Substitutions in a minibinder designed against an NADPH-dependent F420 reductase

The target is an NADPH-dependent F420 reductase from Chloroflexota.

Target sequence: MKISIIGTGRMGRTLAALWAQLGHDVFLGSREAAVGQQVVAELGHNIQGGTQAEAAEFGSILLFAFPWHALIDVQRAVGQLEGKIILDCINPIMSSGSLAVGHKWSAGEEIAQQFPRAQVVKAFNTLYVDHLRQPLFGGKPATLYYCSDHTPAKEATAALGSQMGLAPVDCGPLKHARYLEPLAVFWLQMAFHMGYGPEFALQWVGREGVSG

Starting binder sequence: MSKKEFIEFLKKESENIEDPEYKKVAEWGIKYLDFLLDNLGGDYDIEYDEETVKEKVEEFKKLVDEMYGNYKKKQ

Predicted complex (target, then binder):
Amino acid sequence: MKISIIGTGRMGRTLAALWAQLGHDVFLGSREAAVGQQVVAELGHNIQGGTQAEAAEFGSILLFAFPWHALIDVQRAVGQLEGKIILDCINPIMSSGSLAVGHKWSAGEEIAQQFPRAQVVKAFNTLYVDHLRQPLFGGKPATLYYCSDHTPAKEATAALGSQMGLAPVDCGPLKHARYLEPLAVFWLQMAFHMGYGPEFALQWVGREGVSG
Amino acid sequence: MSKKEFIEFLKKESENIEDPEYKKVAEWGIKYLDFLLDNLGGDYDIEYDEETVKEKVEEFKKLVDEMYGNYKKKQ
Repeated sequence: MKISIIGTGRMGRTLAALWAQLGHDVFLGSREAAVGQQVVAELGHNIQGGTQAEAAEFGSILLFAFPWHALIDVQRAVGQLEGKIILDCINPIMSSGSLAVGHKWSAGEEIAQQFPRAQVVKAFNTLYVDHLRQPLFGGKPATLYYCSDHTPAKEATAALGSQMGLAPVDCGPLKHARYLEPLAVFWLQMAFHMGYGPEFALQWVGREGVSG
Repeated sequence: MSKKEFIEFLKKESENIEDPEYKKVAEWGIKYLDFLLDNLGGDYDIEYDEETVKEKVEEFKKLVDEMYGNYKKKQ
């Protein structure tokens, strides 16, 4: 698939490298082309680099991996993204560690409002970046929780997650981002503030049951 | 000093920690701070001057001390 990454942080770089290694055509977009080109030179893997506008033209799927406060600037640079799939991994975390948006709204829903002609899926936001390279915990994959109002976005997300060795779980409509975003904050609290350390992941565990 | 350089500085300083349990928690604190800076848009921050570096080191130490206290409660 043609996948663009908007965001030069650790999550964006890690997913760009992993998806390129899996054989996808990857373009990393940044505010300035020179920065994107430098990052891809460091990453290797035949990843292309350039501006956010060039990334928007390139990908049929775009990963949003930029800071929450940059949303309006990104929208201005990339336009409407009509017909594109947006993979939203953003947690709207403030410097205090609290969410900037919650309860009656979510970052995922805000992105969908700003890109009403795109297919937004909340995905990857509950996965700690270091675990993307080693997704097995006790022999079982970490869960990729995702939610969207768009079946094609859900299918693309599940396919990418499976290729990465994750266990995809469909969490319903996009409004459920209101639950997935605080779930990510909860993981952070347990890992870093409650003294468990970061070497655990979230897993959806069911009892073995009746299969149809 | 850039945010990236600040993270590397903290990693180097943590290597000098003698207590292995406190060192492990300090390393977790560095991972958390790196995650926060990445999520808050560290690409847009200006360089820290010497006084700001001192303030950020003290904030980090307080964070690690809190994390260490919670870690010890689980021992």

All structures and outcomes described here are computational predictions, and none has been tested by experiment.

The first design carries W28→N and is predicted to bind far worse than the starting binder. In the binder's second helix, W28 lies against target F192, Y196, G197 and P198. Asparagine only grazes this patch, and the salt bridge from binder K31 to target D130 also disappears. A small polar amide probably cannot replace the broad nonpolar face of the indole.

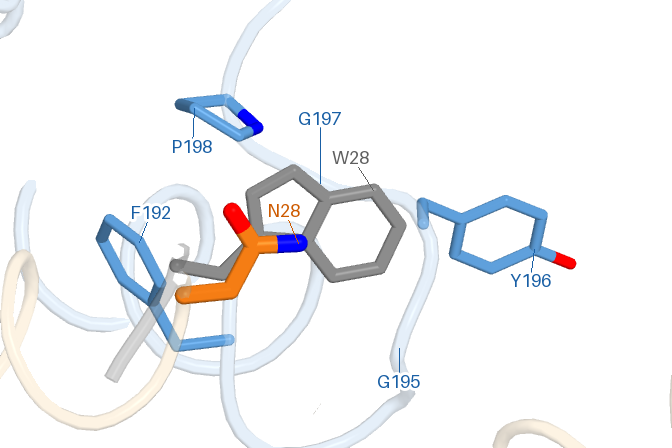
Binder W28→N, with the old side chain in gray, the new one in orange, and target F192, G195, Y196, G197 and P198 in blue. In every panel, a dashed line is a polar contact in that particular model; the text goes by what most predictions agree on, which may be fewer bonds.

Predicted affinity for L36→F/N70→R is lower than for the start. In helix 2, phenylalanine turns a marginal contact with target I93 into packing against I93 and S95, but neighboring binder F35 loses I93. In helix 3, arginine keeps the asparagine's hydrogen bond to the target H193 backbone and its contact with M194. The two phenylalanines may compete for space, although neither substitution can be blamed individually.

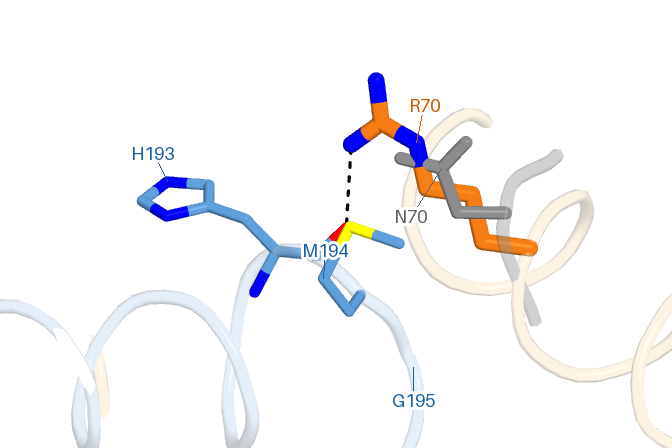
Binder N70→R beside target H193, M194 and G195.

Versus the start, M67→L is expected to bind about equally well. This helix 3 position still touches target F192 and adds H193, while binder Y44 loses contact with target R31. Leucine and methionine are similarly sized and nonpolar, which likely makes them interchangeable here. M67 is retained.

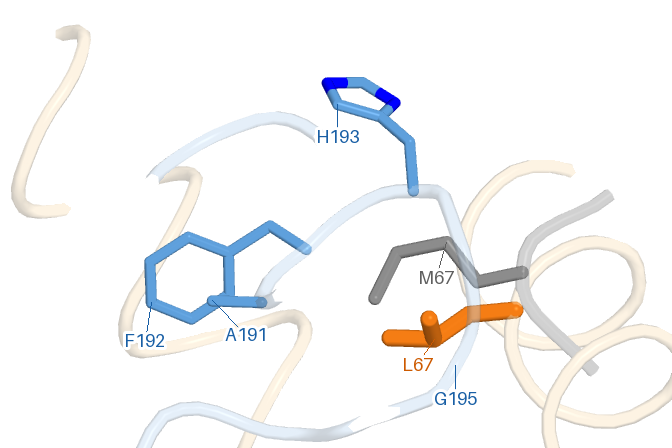
Binder M67→L with target A191, F192, H193 and G195.

The design with Y44→W is computed to be roughly equivalent to the start. Either aromatic side chain, projecting from a binder loop, rests against target R31 and P67. The larger ring system finds no additional partner, and the substitution is not carried forward.

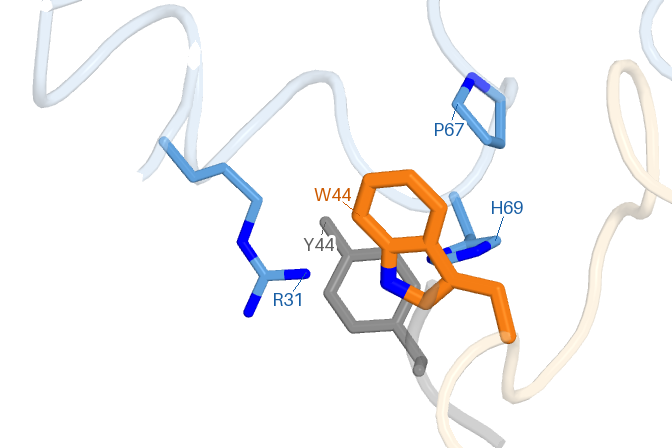
Binder Y44→W near target R31, P67 and H69, with the old binder superimposed on the new pose.

Modelled affinity for K31→H is severely compromised relative to the start. Binder K31, in helix 2, forms a salt bridge with target D130 and lies against F192. Histidine gives up both for a hydrogen bond to target Y128. Being shorter and mostly uncharged, it is presumably a poor partner for the aspartate.

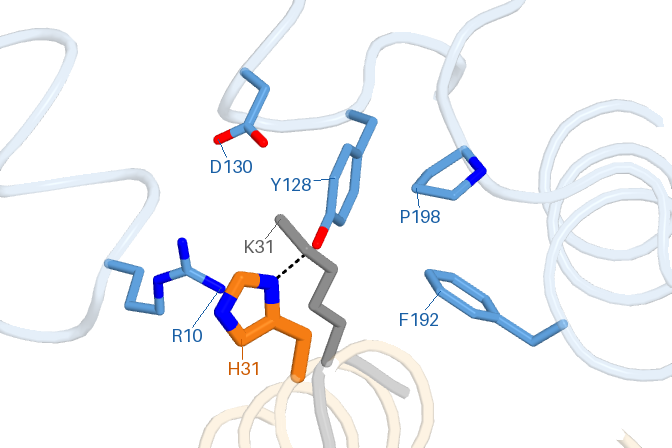
Binder K31→H among target R10, Y128, D130, F192 and P198.

Compared with the start, L40→I is predicted to bind about as well. At the end of binder helix 2, both isomers contact target M94 and S95. The hydrogen bond from this residue's backbone to target H69 is lost at no evident cost, suggesting that it contributes little. L40 stays.

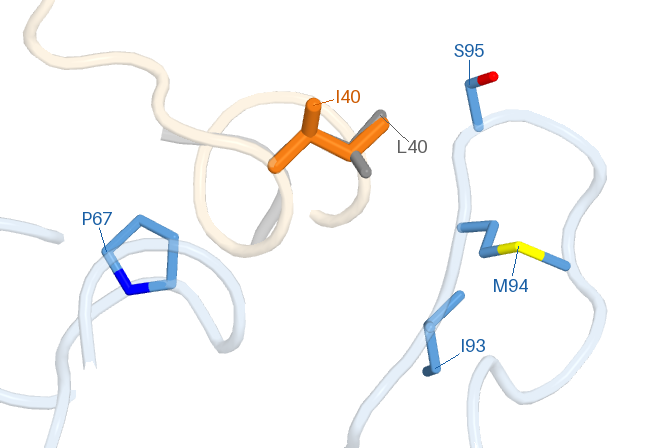
Binder L40→I next to target P67, I93, M94 and S95.

With D38→Y, the design is modelled as a weaker binder than the start. D38, in helix 2, sits against target G9 and R10 and hydrogen bonds to the R10 backbone. Tyrosine only brushes target P67, and binder L40 loses its bond to target H69. A compact carboxylate probably suits this stretch of backbone better than a bulky ring.

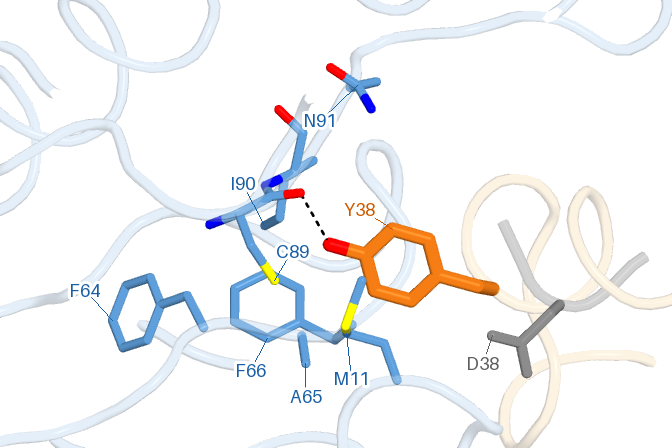
Binder D38→Y with target M11, F64, A65, F66, C89, I90 and N91.

Predicted affinity for F35→Y is improved over the start, making this the best design so far. The helix 2 ring stays against target I93 and L188 and gains a hydrogen bond to N91, a plausible source of the benefit. Other contacts shift too. Binder W28 reaches target G195 and binder K74 bonds to the target M194 backbone, while binder Y32 loses its bond to target H193 and binder D38 its packing with target R10.

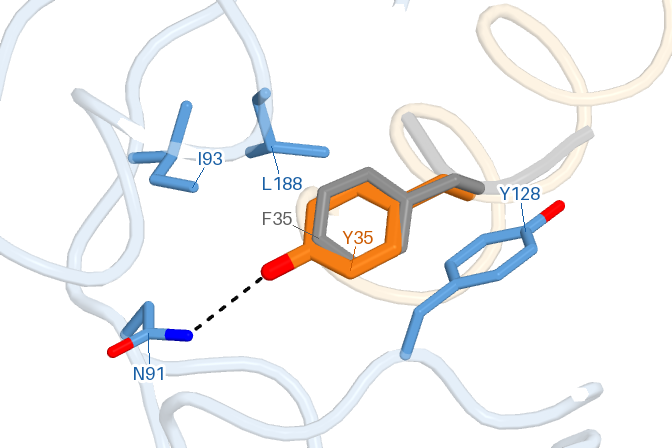
Binder F35→Y beside target N91, I93, Y128 and L188.

Versus the F35→Y design, adding L63→Y is expected to strengthen binding, and both substitutions are carried forward. In helix 3, leucine scarcely reaches target H193, whereas tyrosine lies against it and hydrogen bonds to the F192 backbone. Binder Y32 and D38 recover the contacts they had just lost, although W28 leaves target G195. The longer aromatic side chain appears to span a gap that leucine leaves open.

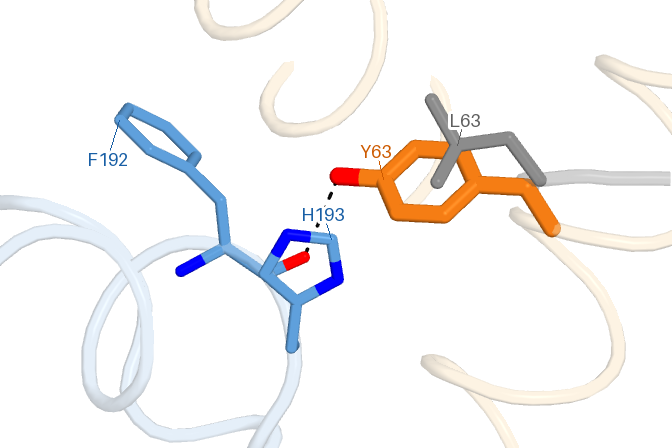
Binder L63→Y with target F192 and H193.

The design with Y32→F is predicted to be about equivalent to the best design so far. This helix 2 ring still contacts target F192 and H193 but can no longer hydrogen bond to H193, and binder W28 regains target G195. The hydroxyl therefore seems dispensable. With no clear gain, Y32 is kept.

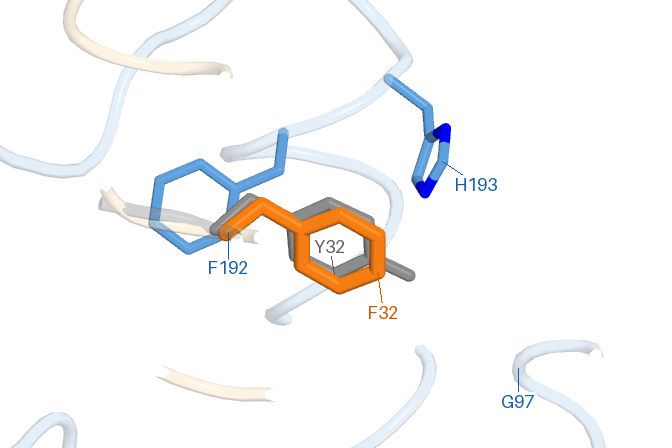
Binder Y32→F near target G97, F192 and H193.

Computed affinity for K31→V falls below that of the best design so far. Valine touches target Y128 but loses the lysine's salt bridge to D130 and its contact with F192. Binder W28 also loses target Y196, while binder M67 gains target G195. As with histidine, a contact with target Y128 apparently does not make up for the long, positively charged side chain.

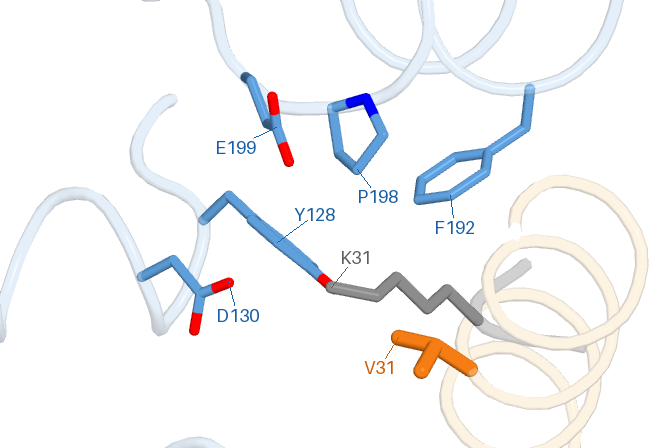
Binder K31→V among target Y128, D130, F192, P198 and E199.

Against the best design so far, Y63→T is predicted to bind worse. Threonine makes no persistent contact with the target, so both the packing against H193 and the bond to the F192 backbone go, although binder W28 gains target G195. Like the original leucine, threonine is probably too short for this position.

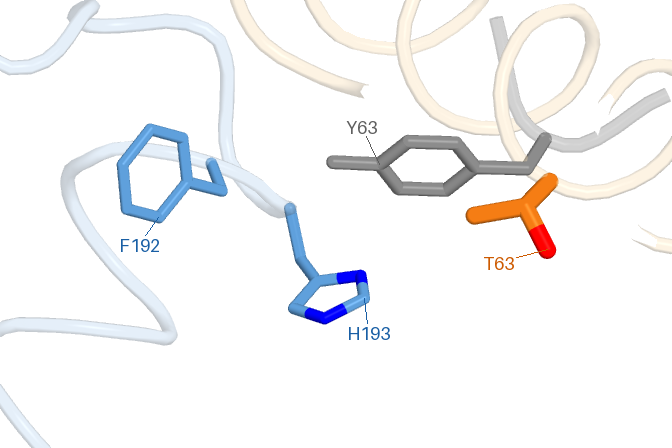
Binder Y63→T with target F192 and H193.

With Y63→F, modelled binding is about level with the best design so far. Phenylalanine preserves the contact with target H193 without the hydrogen bond to the F192 backbone. Taken with leucine and threonine, this suggests that the aromatic ring supplies most of the benefit at binder position 63. Tyrosine remains in place.

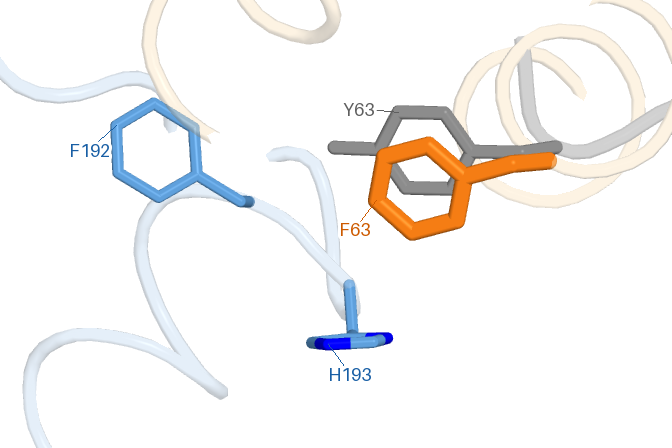
Binder Y63→F with target F192 and H193.

Predicted affinity for Y35→F/K74→I is improved, and this becomes the best design so far. Returning to phenylalanine removes the hydrogen bond to target N91 but preserves contact with I93 and L188. Near the end of helix 3, isoleucine stays against target Y196 and gives up the lysine's bond to the M194 backbone, while binder M67 gains target G195. A nonpolar neighbor may suit the target's tyrosine ring, but this design alone cannot separate the two substitutions.

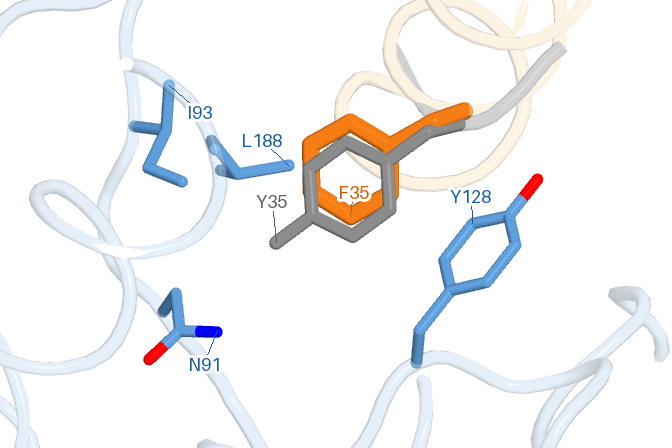
Binder Y35→F beside target N91, I93, Y128 and L188.

Versus that design, F35→Y is expected to bind about equally well, so F35 is kept. The hydrogen bond to target N91 returns alongside the same I93 and L188 contacts. Because either ring serves when binder I74 is present, the preceding gain most likely comes from K74→I. The contacts do not explain why tyrosine is favored in the starting background but neutral here.

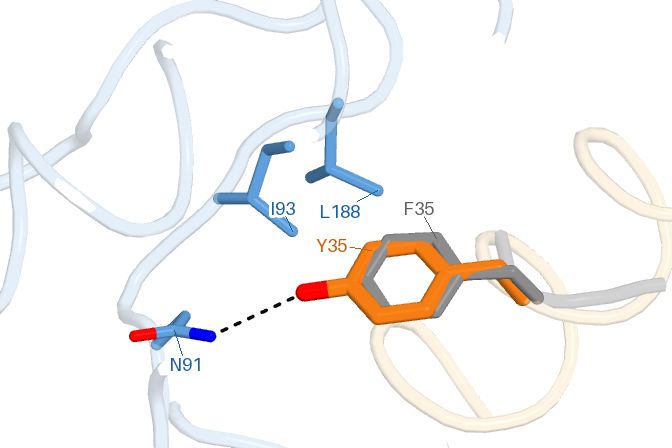
Binder F35→Y beside target N91, I93 and L188.

The design with I74→R is computed to bind worse than the best design so far. Like lysine, arginine touches target Y196 and bonds to the M194 backbone. However, binder W28 loses target F192, and binder M67 loses target H193 and G195. A long charged side chain here may gain its hydrogen bond at the expense of nearby packing.

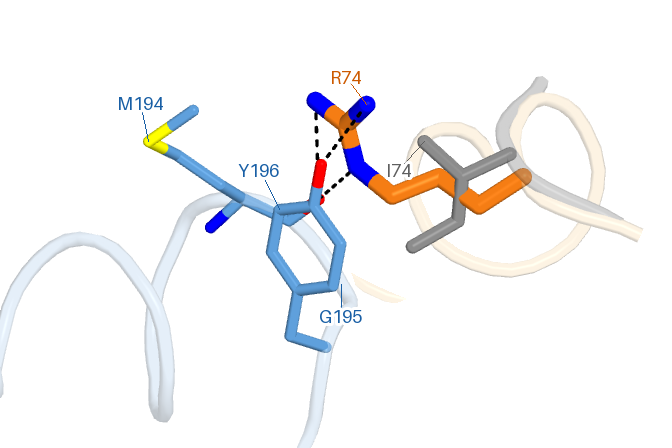
Binder I74→R next to target M194, G195 and Y196.

Modelled affinity for K31→V/Y32→N is reduced relative to the best design so far. Valine contacts target Y128 and F192 but cannot pair with D130, and asparagine keeps target F192 but loses H193 entirely. Binder F35 and D38 also lose packing with target I93 and R10, respectively. Since K31→V is unfavorable alone in an earlier background, the share due to Y32→N is uncertain.

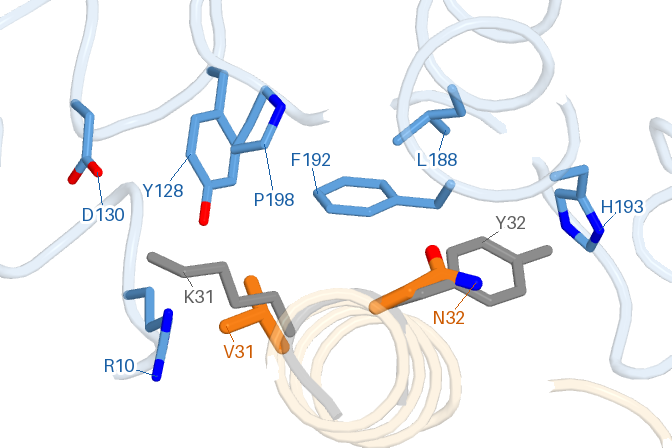
Binder K31→V/Y32→N among target R10, Y128, D130, L188, F192, H193 and P198.

Compared with the best design so far, W28→H/D38→Y is predicted to bind far worse. Of the target patch covered by tryptophan, F192 and G195 through P198, histidine retains only P198. Tyrosine gives up the aspartate's hold on target R10, instead bonding to the backbones of T8, G9 and A65 and lying against T8, G9 and P67. These new contacts evidently do not offset the losses. Both binder positions are sensitive in single substitutions, so both may contribute.

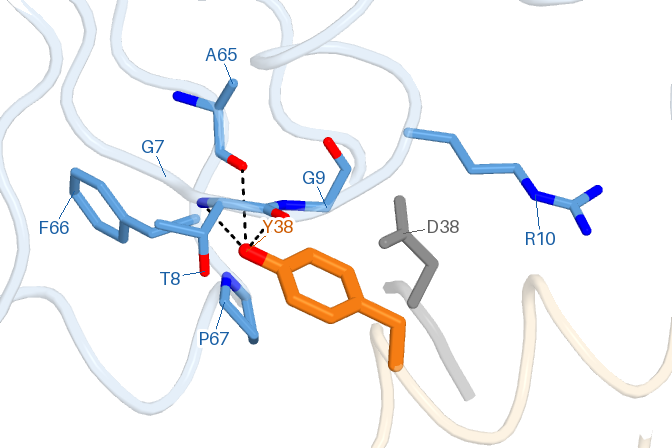
Binder D38→Y with target G7, T8, G9, R10, A65, F66 and P67.

The best design overall differs from the start by L63→Y/K74→I. It is predicted to bind far better than the start, and its interface is modelled with confidence.

Final binder sequence: MSKKEFIEFLKKESENIEDPEYKKVAEWGIKYLDFLLDNLGGDYDIEYDEETVKEKVEEFKKYVDEMYGNYKKIQ

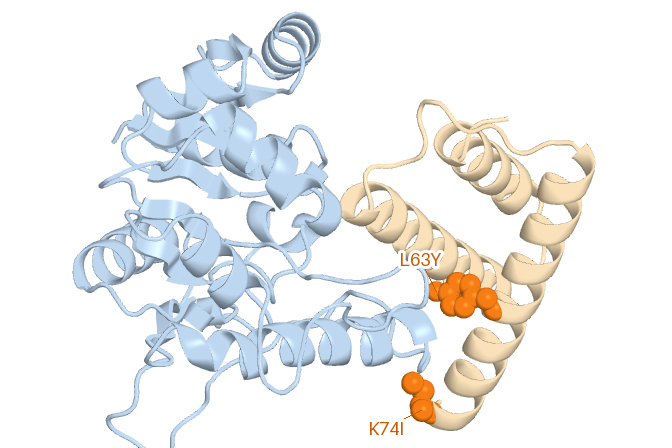
The whole final complex, with the target in pale blue, the binder in pale orange and the side chains introduced by L63→Y/K74→I as orange spheres.

The predictions favor a binder that covers the target segment from F192 to P198 with aromatic and other nonpolar side chains. This means tryptophan at binder position 28, tyrosine or phenylalanine at 32 and 63 against target H193, methionine or leucine at 67, and isoleucine at 74 against target Y196. Further along helix 2, phenylalanine or tyrosine at 35 covers target I93 and L188, and leucine or isoleucine at 40 meets target M94 and S95. The favored polar anchors are binder K31, paired with target D130, and binder D38, bonded to the target R10 backbone. Binder D34 also forms a salt bridge with target R10, although its importance is untested.

The predictions disfavor smaller polar residues at binder position 28, histidine or valine in place of the charge at 31, a bulky ring at 38, shorter nonaromatic side chains at 63 and long basic ones at 74. They reward hydroxyl hydrogen bonds from positions 32, 35 and 63 inconsistently or not at all, and generally favor keeping the nonpolar coverage and charged anchors intact over adding further hydrogen bonds.